The binder covers a largely helical surface of a putative addiction module antidote protein from Ottowia beijingensis, where hydrophobic patches lie among charged side chains.

Target sequence: MALELQDEQRTIRIKTRPFDMANYLGSEAEITEYLRQALEDGDPAELAAALGDIARARGMTQLARDTGLSRESLYESLSGERAPSSETLFKVIRAMGYKLSLQARP

Starting antibody Fv: VH: QVQLKESGPGLVQPSQTLSLTCTVSGFSLTSSSVNWVRQATGRGLEWMGGVNFFGILGYNSALKSRLTITRDTSKSQVFLKMHSLQSEDTATYYCARLPGRSRSWRLGFHAWGQGTTVTVSS VL: DIQMTQSPASLSASLGETVTIECRASEDIEFEFAWYQQKPGKSPQLLIYNAKKLETGVPSRFSGSGSGTQYSLKINSLQSEDVASYFCQHVEGTEGTFGGGTKLELK

Here is the predicted structure of the unmutated complex.
């Protein structure tokens, strides 16, 4: 509940650009669900590939600027051919506007 | 087989709005990007904008203020709307595919439509 | 937007010559780069993607090189069917800027 509300509030905050609202909200929801599904699998290489898909869709130029990583490093790390370092994963996830949190299982 | 086909009016008047449709087959709009490119006779290629597999839009900054790209994934169609047409908008308009998801990144427009010619005249 | 500066604008060469076309990006774009061939009256066709990878069906006499901001297309042993216009492109998920093009003609 709280995590979902925070994500919706971040998405709603971006809706200050109303002429793009429907397309923006749809694509952000799809991206978040795509990433959520990759996280459930638990395979670091599959997570990296999912992040790579998202990076490619959002633009590699801005991700490189936001993470401080070279395009080459990002393409190699997010190919899904191997597991990237945890440092790279955290940098990419944070740069994409996500906050990691833990939920205890019941 | 991967195919793209542009359709729309061939002749429009200045100040009117251009509406074009790209109909695709052999791939899903949720797995590839579709981009619009135009070319005036005897001139170079101008990227106009595109919509990628997550529905994120990119626009050429010179055209952004009068350009709208949308899609209908269930109909396999991508739409281009361009306002305030002038004679310099006379061109052949193409749609082209950028593959979306891949273990190996393949950055390039791998498939193109045949193009549709639009003439803007009074 | 990233700008792509292509040179020369036109080029004349003889059959069997090696031809090189240059393209410069306004910033470092690594392998976010493609080359296209366009014959008169036809749609463009992809020659090279990821700066150096040959597209399926493209003759091996075509090759791409470069990285960072400087890229080249080389055509070894020019054939008559290579008479066309050639375009470079910066391409990624939200950008697709083309260079100004090079018209290649036979002498």
């Amino acid at each position: 509940m709280a995590l979902e509300l925070q994500d919706e509030q971040r998405t709603i905050r971006i809706k200050t650009r109303p002429f793009d609202m429907a397309n923006y909200l749809g694509s952000e929801a799809e991206i978040t669900e795509y990433l959520r599904q990759a996280l459930e699998d638990g395979d670091p290489a599959e997570l990296a590939a999912a992040l790579g898909d998202i990076a490619r869709a959002r633009g590699m130029t801005q991700l490189a600027r936001d993470t401080g990583l070279s395009r080459e490093s990002l393409y190699e790390s997010l190919s899904g051919e191997r597991a990237p370092s945890s440092e790279t994963l955290f940098k990419v996830i944070r740069a994409m506007g996500y906050k990691l949190s833990l939920q205890a299982r019941p | 087989q991967v195919q793209l086909k542009e359709s729309g009016p061939g002749l429009v008047q200045p100040s009117q709005t251009l509406s074009l449709t790209c109909t695709v087959s052999g791939f899903s709009l949720t797995s590839s990007s579709v981009n619009w490119v135009r070319q005036a006779t005897g001139r170079g290629l101008e990227w106009m904008g595109g919509v990628n597999f997550f529905g994120i839009l990119g626009y050429n900054s010179a055209l952004k203020s009068r350009l709208t790209i949308t899609r209908d994934t269930s109909k396999s169609q991508v739409f281009l709307k361009m306002h305030s047409l002038q004679s310099e908008d006379t061109a052949t308009y193409y749609c082209a595919r950028l593959p979306g998801r891949s273990r190996s990144w393949r950055l390039g427009f791998h498939a193109w439509g045949q193009g549709t010619t639009v003439t803007v005249s009074s | 937007d990233i700008q792509m500066t292509q040179s020369p604008a036109s080029l004349s060469a003889s059959l069997g010559e090696t031809v090189t076309i240059e393209c410069r990006a306004s910033e470092d774009i690594e392998f976010e780069f493609a080359w296209y061939q366009q014959k008169p009256g036809k749609s463009p066709q992809l020659l090279i993607y990821n700066a150096k990878k040959l597209e399926t069906g493209v003759p091996s006499r075509f090759s791409g090189s470069g990285s960072g901001t400087q890229y080249s297309l080389k055509i070894n042993s020019l054939q008559s069917e290579d008479v066309a216009s050639y375009f470079c492109q910066h391409v990624e998920g939200t950008e697709g800027t083309f260079g100004g093009g090079t018209k290649l003609e036979l002498k």

Numbering runs sequentially along each chain, not by an antibody scheme. All structures and changes in binding here are predictions, not measurements.

In the starting design, our first baseline, heavy CDR-H2 lies against target Ile31, Tyr34 and Ala57. CDR-H3 meets target Arg56 and Tyr75, while the light chain reaches target Thr61, Arg71 and Tyr75.

## Mutant 1

Q: What happens with heavy R101Y and light E27W, I29W and E30D?

A: Predicted affinity is far lower, and no reliable pose emerges. Heavy Arg101 normally rests on target Tyr34, and light Glu27 pairs with target Arg65. Tryptophan cannot form that salt bridge, and its bulk may crowd CDR-L1.

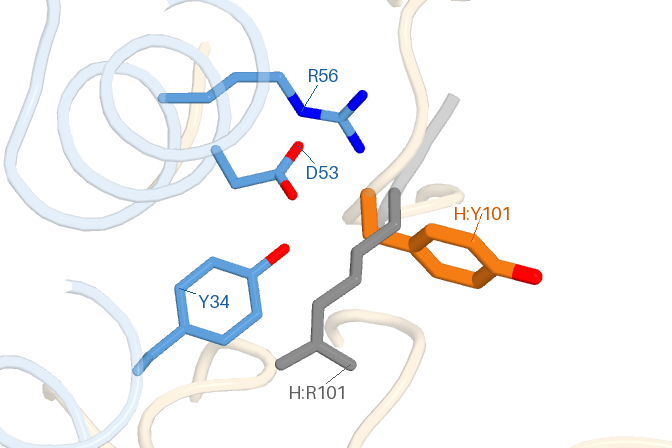
Heavy R101Y is overlaid on the baseline pose near target Tyr34, with the old side chain gray, the new orange and target residues blue. These views use one predicted model apiece and draw its polar contacts as dashes; the text counts only contacts that most of the models share.

## Mutant 2

Q: How do heavy R101K and W105Y fare with light E32N?

A: They are predicted to be very harmful, leaving the pose uncertain. Tyrosine may cover less of heavy Trp105's site among target Gly52, Arg56, Met60 and Tyr75. Asparagine lacks the charge that pairs light Glu32 with target Arg71.

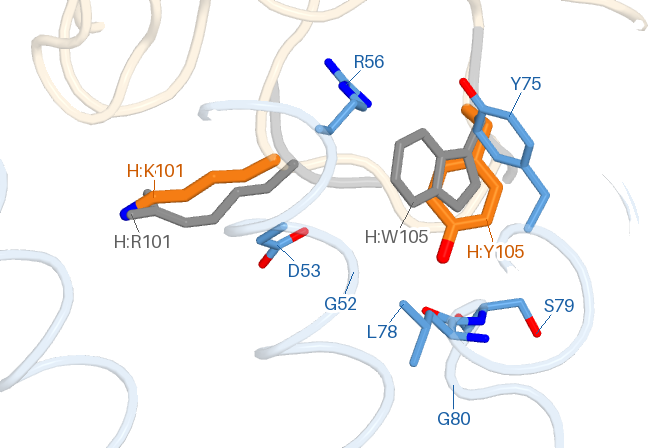
Heavy W105Y and R101K are overlaid on the baseline pose near target Asp53, Arg56 and Tyr75.

## Mutant 3

Q: What about heavy I56Y and P99E with light E92K and T94L?

A: Predicted affinity drops steeply, without a trustworthy pose. Light Glu92 hydrogen-bonds to target Thr61 and the Met60 backbone, and lysine cannot accept such bonds. Any of the other edits could also contribute.

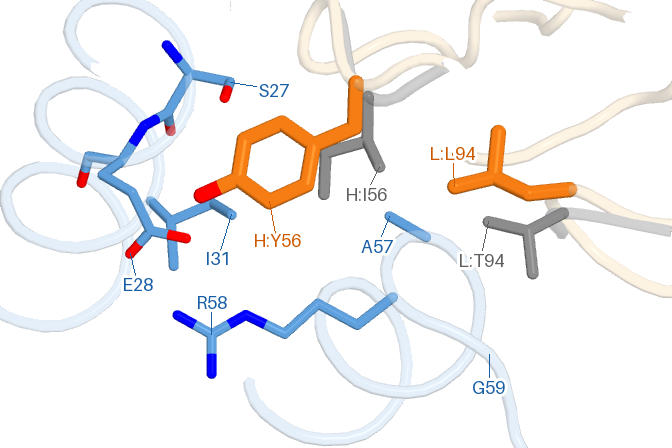
Heavy I56Y and light T94L are overlaid on the baseline pose near target Ala57 and Arg58.

## Mutant 4

Q: What follows from heavy I56Y, L57R and S102K with light F31R?

A: The set is predicted to be harmless but no real gain, so the baseline stays. Heavy Tyr56 adds a hydrogen bond to target Arg58, heavy Arg57 reaches the target Ala22 backbone, and light Arg31 pairs with target Glu72. Heavy Gly100, however, loses its bond to target Arg56. More contacts need not mean a better design.

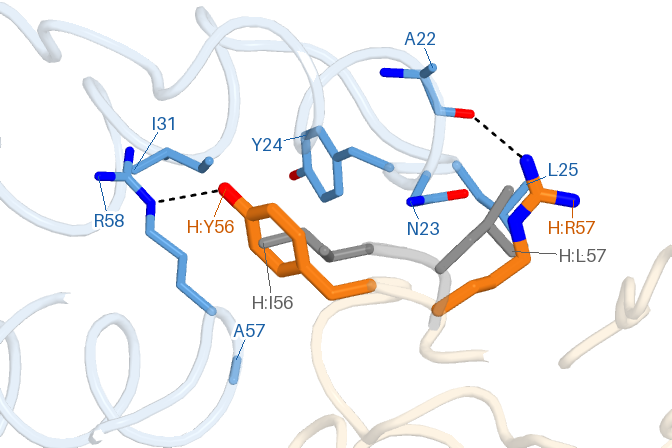
Heavy I56Y and L57R are shown with target Ala22, Asn23, Tyr24 and Arg58.

## Mutant 5

Q: Suppose we make heavy F54Y, R103N and S104L with light E27Y?

A: Predicted affinity is much lower, and the pose is unresolved. Heavy Phe54 nestles against target Ile31, Tyr34, Ile54 and Ala57, where an added hydroxyl may be awkward to bury. Light Tyr27 also cannot salt-bridge to target Arg65.

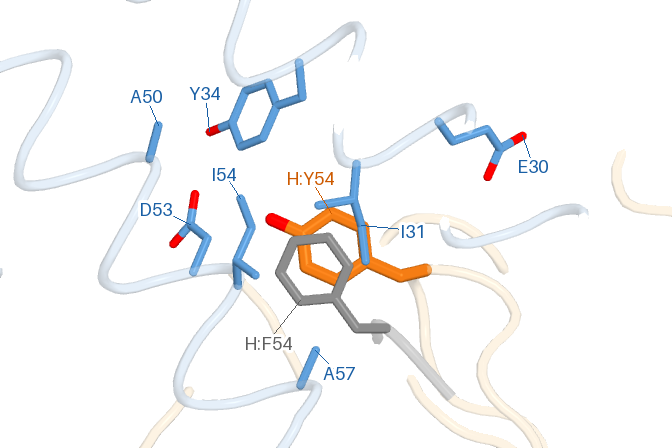
Heavy F54Y is shown with target Ile31, Tyr34 and Ile54.

## Mutant 6

Q: What do heavy I56T and P99I do alongside light E27V and G93T?

A: The combination is predicted to be very harmful, with no dependable pose. Heavy Pro99 and light Gly93 both bond to target Arg56 through their backbones, which branched side chains might displace.

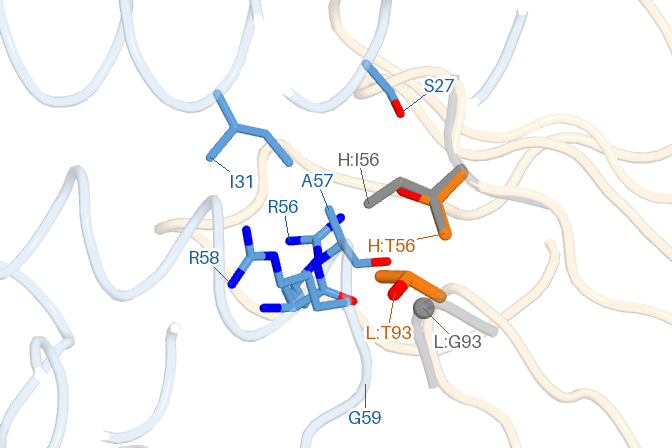
Heavy I56T and light G93T are overlaid on the baseline pose near target Arg56, Ala57 and Arg58.

## Mutant 7

Q: And light E30G, E55Q and G93P?

A: Predicted affinity falls sharply, and the binder finds no clear placement. Glycine removes the side chain that light Glu30 lays against target Arg71 and Glu72. Proline restricts the backbone at light 93, possibly disturbing its bond to target Arg56.

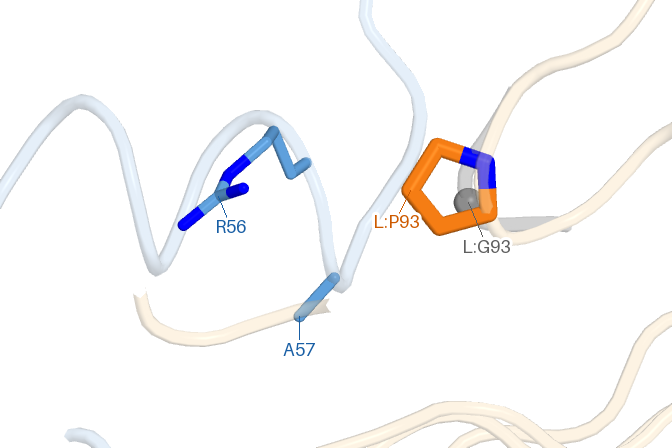
Light G93P is shown with target Arg56 and Ala57.

## Mutant 8

Q: How about heavy P99G and R103S with light E30D and E92D?

A: These are predicted to be strongly harmful, and the pose is unreliable. Aspartate keeps the charge but shortens the reach, perhaps too much for light 92 to meet target Thr61. Glycine may also loosen CDR-H3.

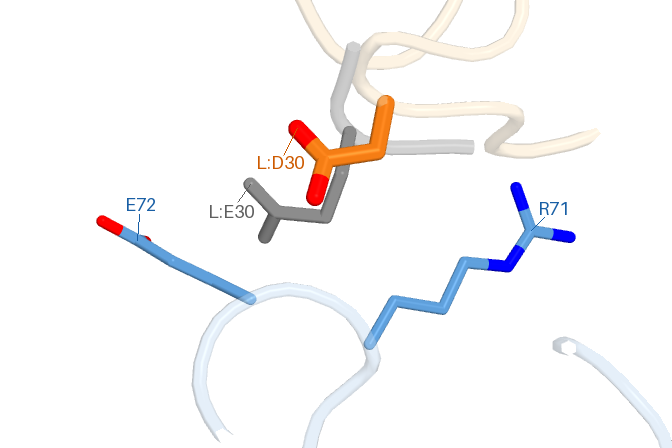
Light E30D is shown with target Arg71 and Glu72.

## Mutant 9

Q: What comes of heavy F53W and R101S with light T94W?

A: Predicted affinity is far higher, and this becomes the baseline. Heavy Trp53 keeps the contact with target Ala57, leans on Arg56 and bonds to the Asp53 backbone. Light Trp94, replacing a threonine that only grazed the target, presses on Ala57 and bonds to its backbone. Heavy 101 trades target Tyr34 for a backbone bond to Arg56, while light Glu92 and Gly93 lose contacts.

Tryptophan offers both a broad face and a hydrogen-bond donor, which plausibly suits this helix, though no edit can be credited alone.

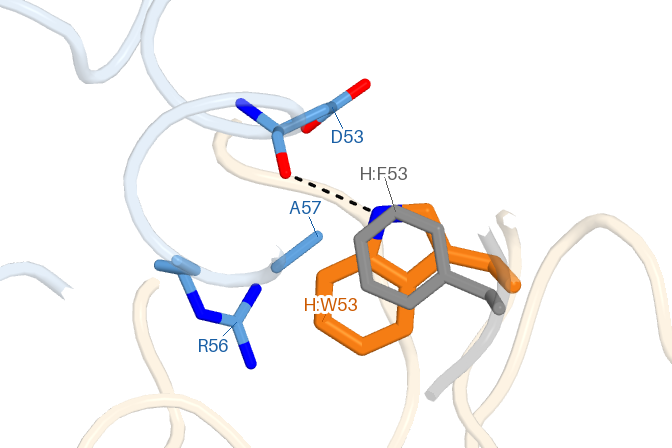
Heavy F53W is shown with target Asp53, Arg56 and Ala57.

## Mutant 10

Q: What if we add heavy P99A, S101M and R103N with light E30M?

A: Together they are predicted to be helpful and form the new baseline. Light Met30 lies along target Arg71, Glu72 and Tyr75, giving up a salt bridge to Arg71 but ending a likely repulsion with Glu72. Heavy Met101 packs against target Tyr34 and Asp53, and heavy Ala99 retains the backbone bond to Arg56.

Heavy 103 loses its salt bridge to target Glu46, while heavy framework Arg71 gains one to target Glu30. Added packing and less repulsion may outweigh the losses.

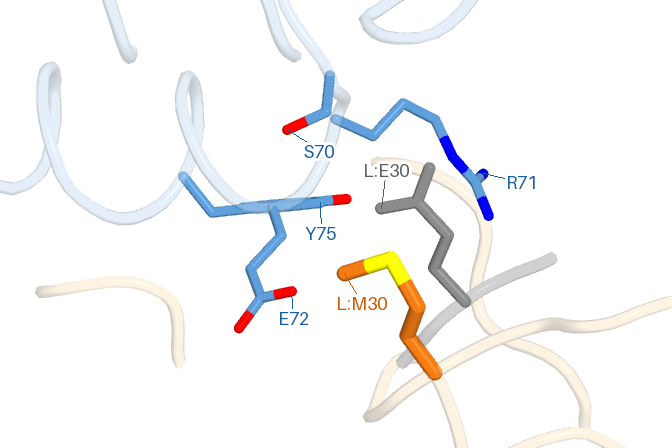
Light E30M is shown with target Arg71, Glu72 and Tyr75.

## Mutant 11

Q: Where do heavy F54S, M101L and R106F with light D28L lead?

A: To much lower predicted affinity, with no settled pose. Serine probably leaves heavy Phe54's hydrophobic site unfilled, and branched leucine may fit target Tyr34 differently from methionine.

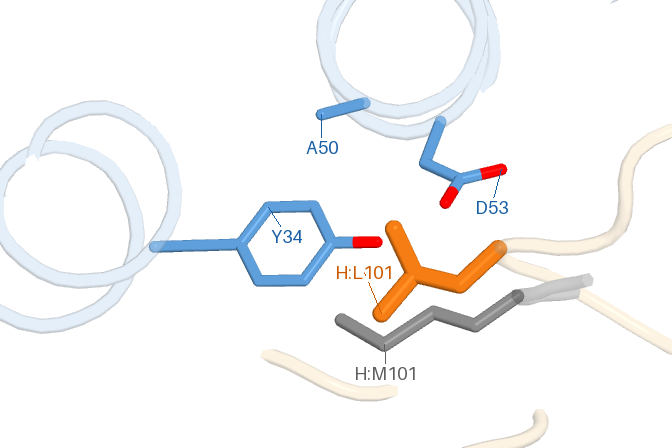
Heavy M101L is overlaid on the baseline pose near target Tyr34, Ala50 and Asp53.

## Mutant 12

Q: What about heavy F54I, I56L and N103R with light E32F?

A: Predicted affinity is far lower. The pose shifts: heavy Ile54 misses target Tyr34 and Ile54, and light Trp94 leaves Ala57. Light Phe32 touches target Met60 in place of bonding to Arg71 and Tyr75. Heavy Arg103 regains target Glu46, apparently too little to compensate.

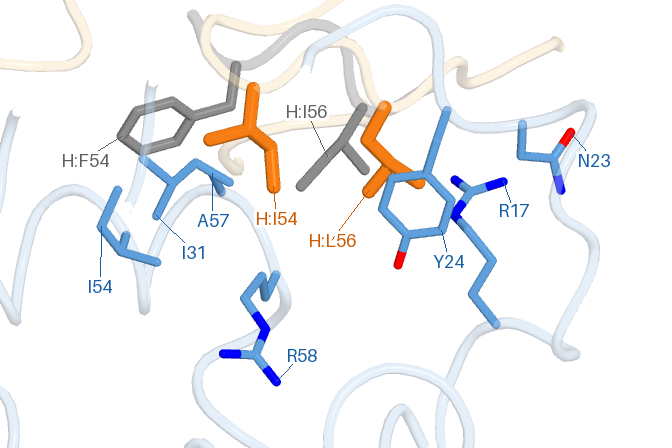
Heavy F54I and I56L are shown with target Tyr24, Ile31, Ala57 and Arg58.

## Mutant 13

Q: How do heavy N52V and F54Y fare with light D28Y and E32M?

A: They are predicted to be very harmful, and the placement is uncertain. Valine cannot replace heavy Asn52's hydrogen bond to the target Ala57 backbone, nor methionine light Glu32's salt bridge to target Arg71.

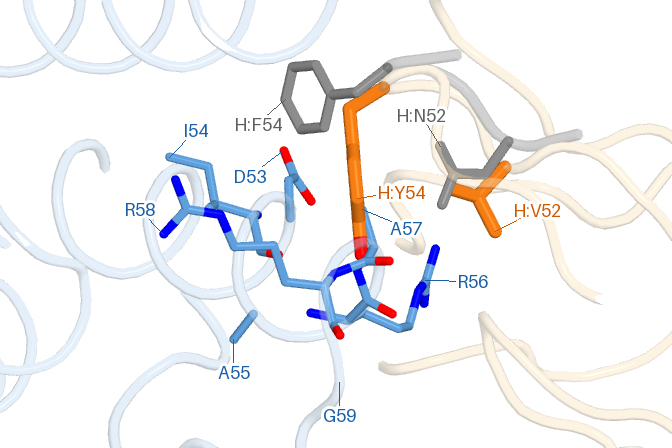
Heavy F54Y and N52V are overlaid on the baseline pose near target Ile54 and Ala57.

## Mutant 14

Q: And heavy N52I, W53S, A99Q and N103Q?

A: Predicted affinity plunges, with no credible pose. Isoleucine lacks heavy Asn52's polar group, and serine removes the ring covering target Arg56 and Ala57. Both plausibly loosen the hold on that helix.

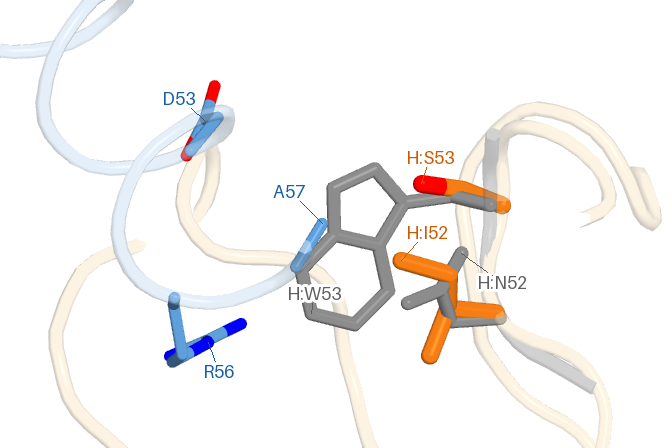
Heavy W53S and N52I are overlaid on the baseline pose near target Asp53, Arg56 and Ala57.

## Mutant 15

Q: What happens with heavy W53F, F54I and M101S and light W94T?

A: The set is predicted to be very harmful, and no firm pose appears. It removes both tryptophans that flank target Ala57, along with heavy Phe54's ring. Heavy Ser101 served in an earlier baseline, so the lost aromatics are likelier causes.

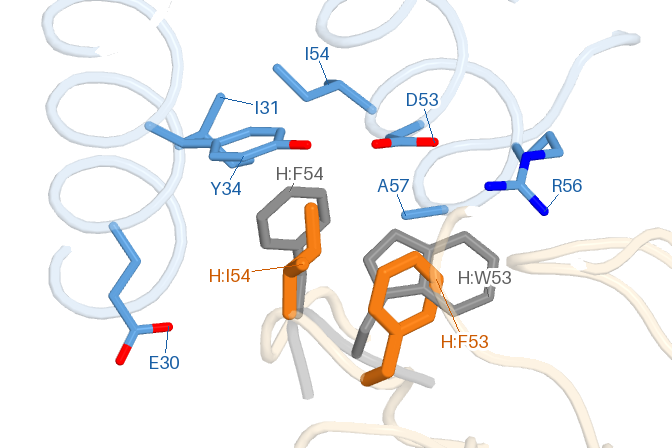
Heavy F54I and W53F are shown with target Ile31, Tyr34, Arg56 and Ala57.

## Mutant 16

Q: Suppose we make heavy F54Y, R106P and L107R?

A: Predicted affinity is much lower, with the pose in doubt. Tyrosine again brings a hydroxyl to a hydrophobic site. Arginine replaces a leucine resting on target Arg56, inviting repulsion, and proline may bend CDR-H3.

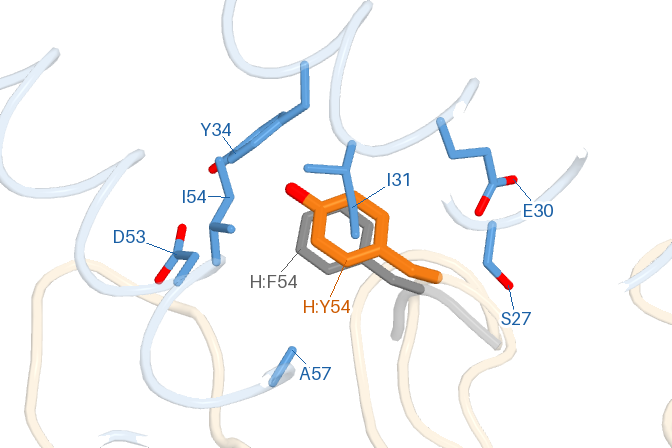
Heavy F54Y is overlaid on the baseline pose near target Ile31, Tyr34 and Ile54.

## Mutant 17

Q: What do heavy M101R, S102K and R106Y do with light G93D?

A: They are predicted to be strongly harmful. Yet heavy Arg101 still touches target Tyr34 and Asp53, heavy 102 and 106 remain peripheral, and light Asp93 gains a salt bridge to target Arg56. The contacts do not explain the loss.

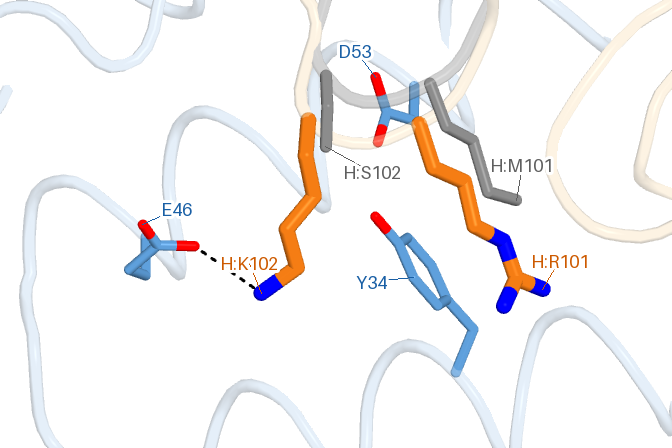
Heavy M101R and S102K are shown with target Tyr34, Glu46 and Asp53.

## What this target wants

The best design is mutant 10, with far higher predicted affinity than the start. It carries heavy F53W, P99A, R101M and R103N and light E30M and T94W.

Final sequence: VH: QVQLKESGPGLVQPSQTLSLTCTVSGFSLTSSSVNWVRQATGRGLEWMGGVNWFGILGYNSALKSRLTITRDTSKSQVFLKMHSLQSEDTATYYCARLAGMSNSWRLGFHAWGQGTTVTVSS VL: DIQMTQSPASLSASLGETVTIECRASEDIMFEFAWYQQKPGKSPQLLIYNAKKLETGVPSRFSGSGSGTQYSLKINSLQSEDVASYFCQHVEGWEGTFGGGTKLELK

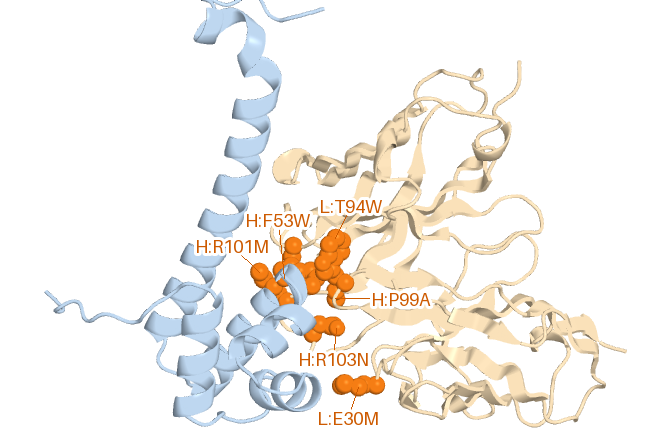
The final complex shows the target in pale blue, the binder in pale orange and side chains that differ from the start as orange spheres.

The predictions favor surrounding target Arg56 and Ala57 with tryptophans at heavy 53, heavy 105 and light 94, supported by hydrogen bonds from heavy Asn52 and the backbones of heavy Ala99 and Gly100. They favor phenylalanine at heavy 54 for the hydrophobic patch, and methionine at heavy 101 beside target Tyr34. Near target Arg71 and Tyr75, they favor glutamate at light 32 and neutral methionine at light 30.

They argue against replacing heavy Asn52, heavy Phe54, light Glu32 or light Gly93, and against counting on an extra salt bridge to help. Every mutant combines several edits, so these preferences remain inferences.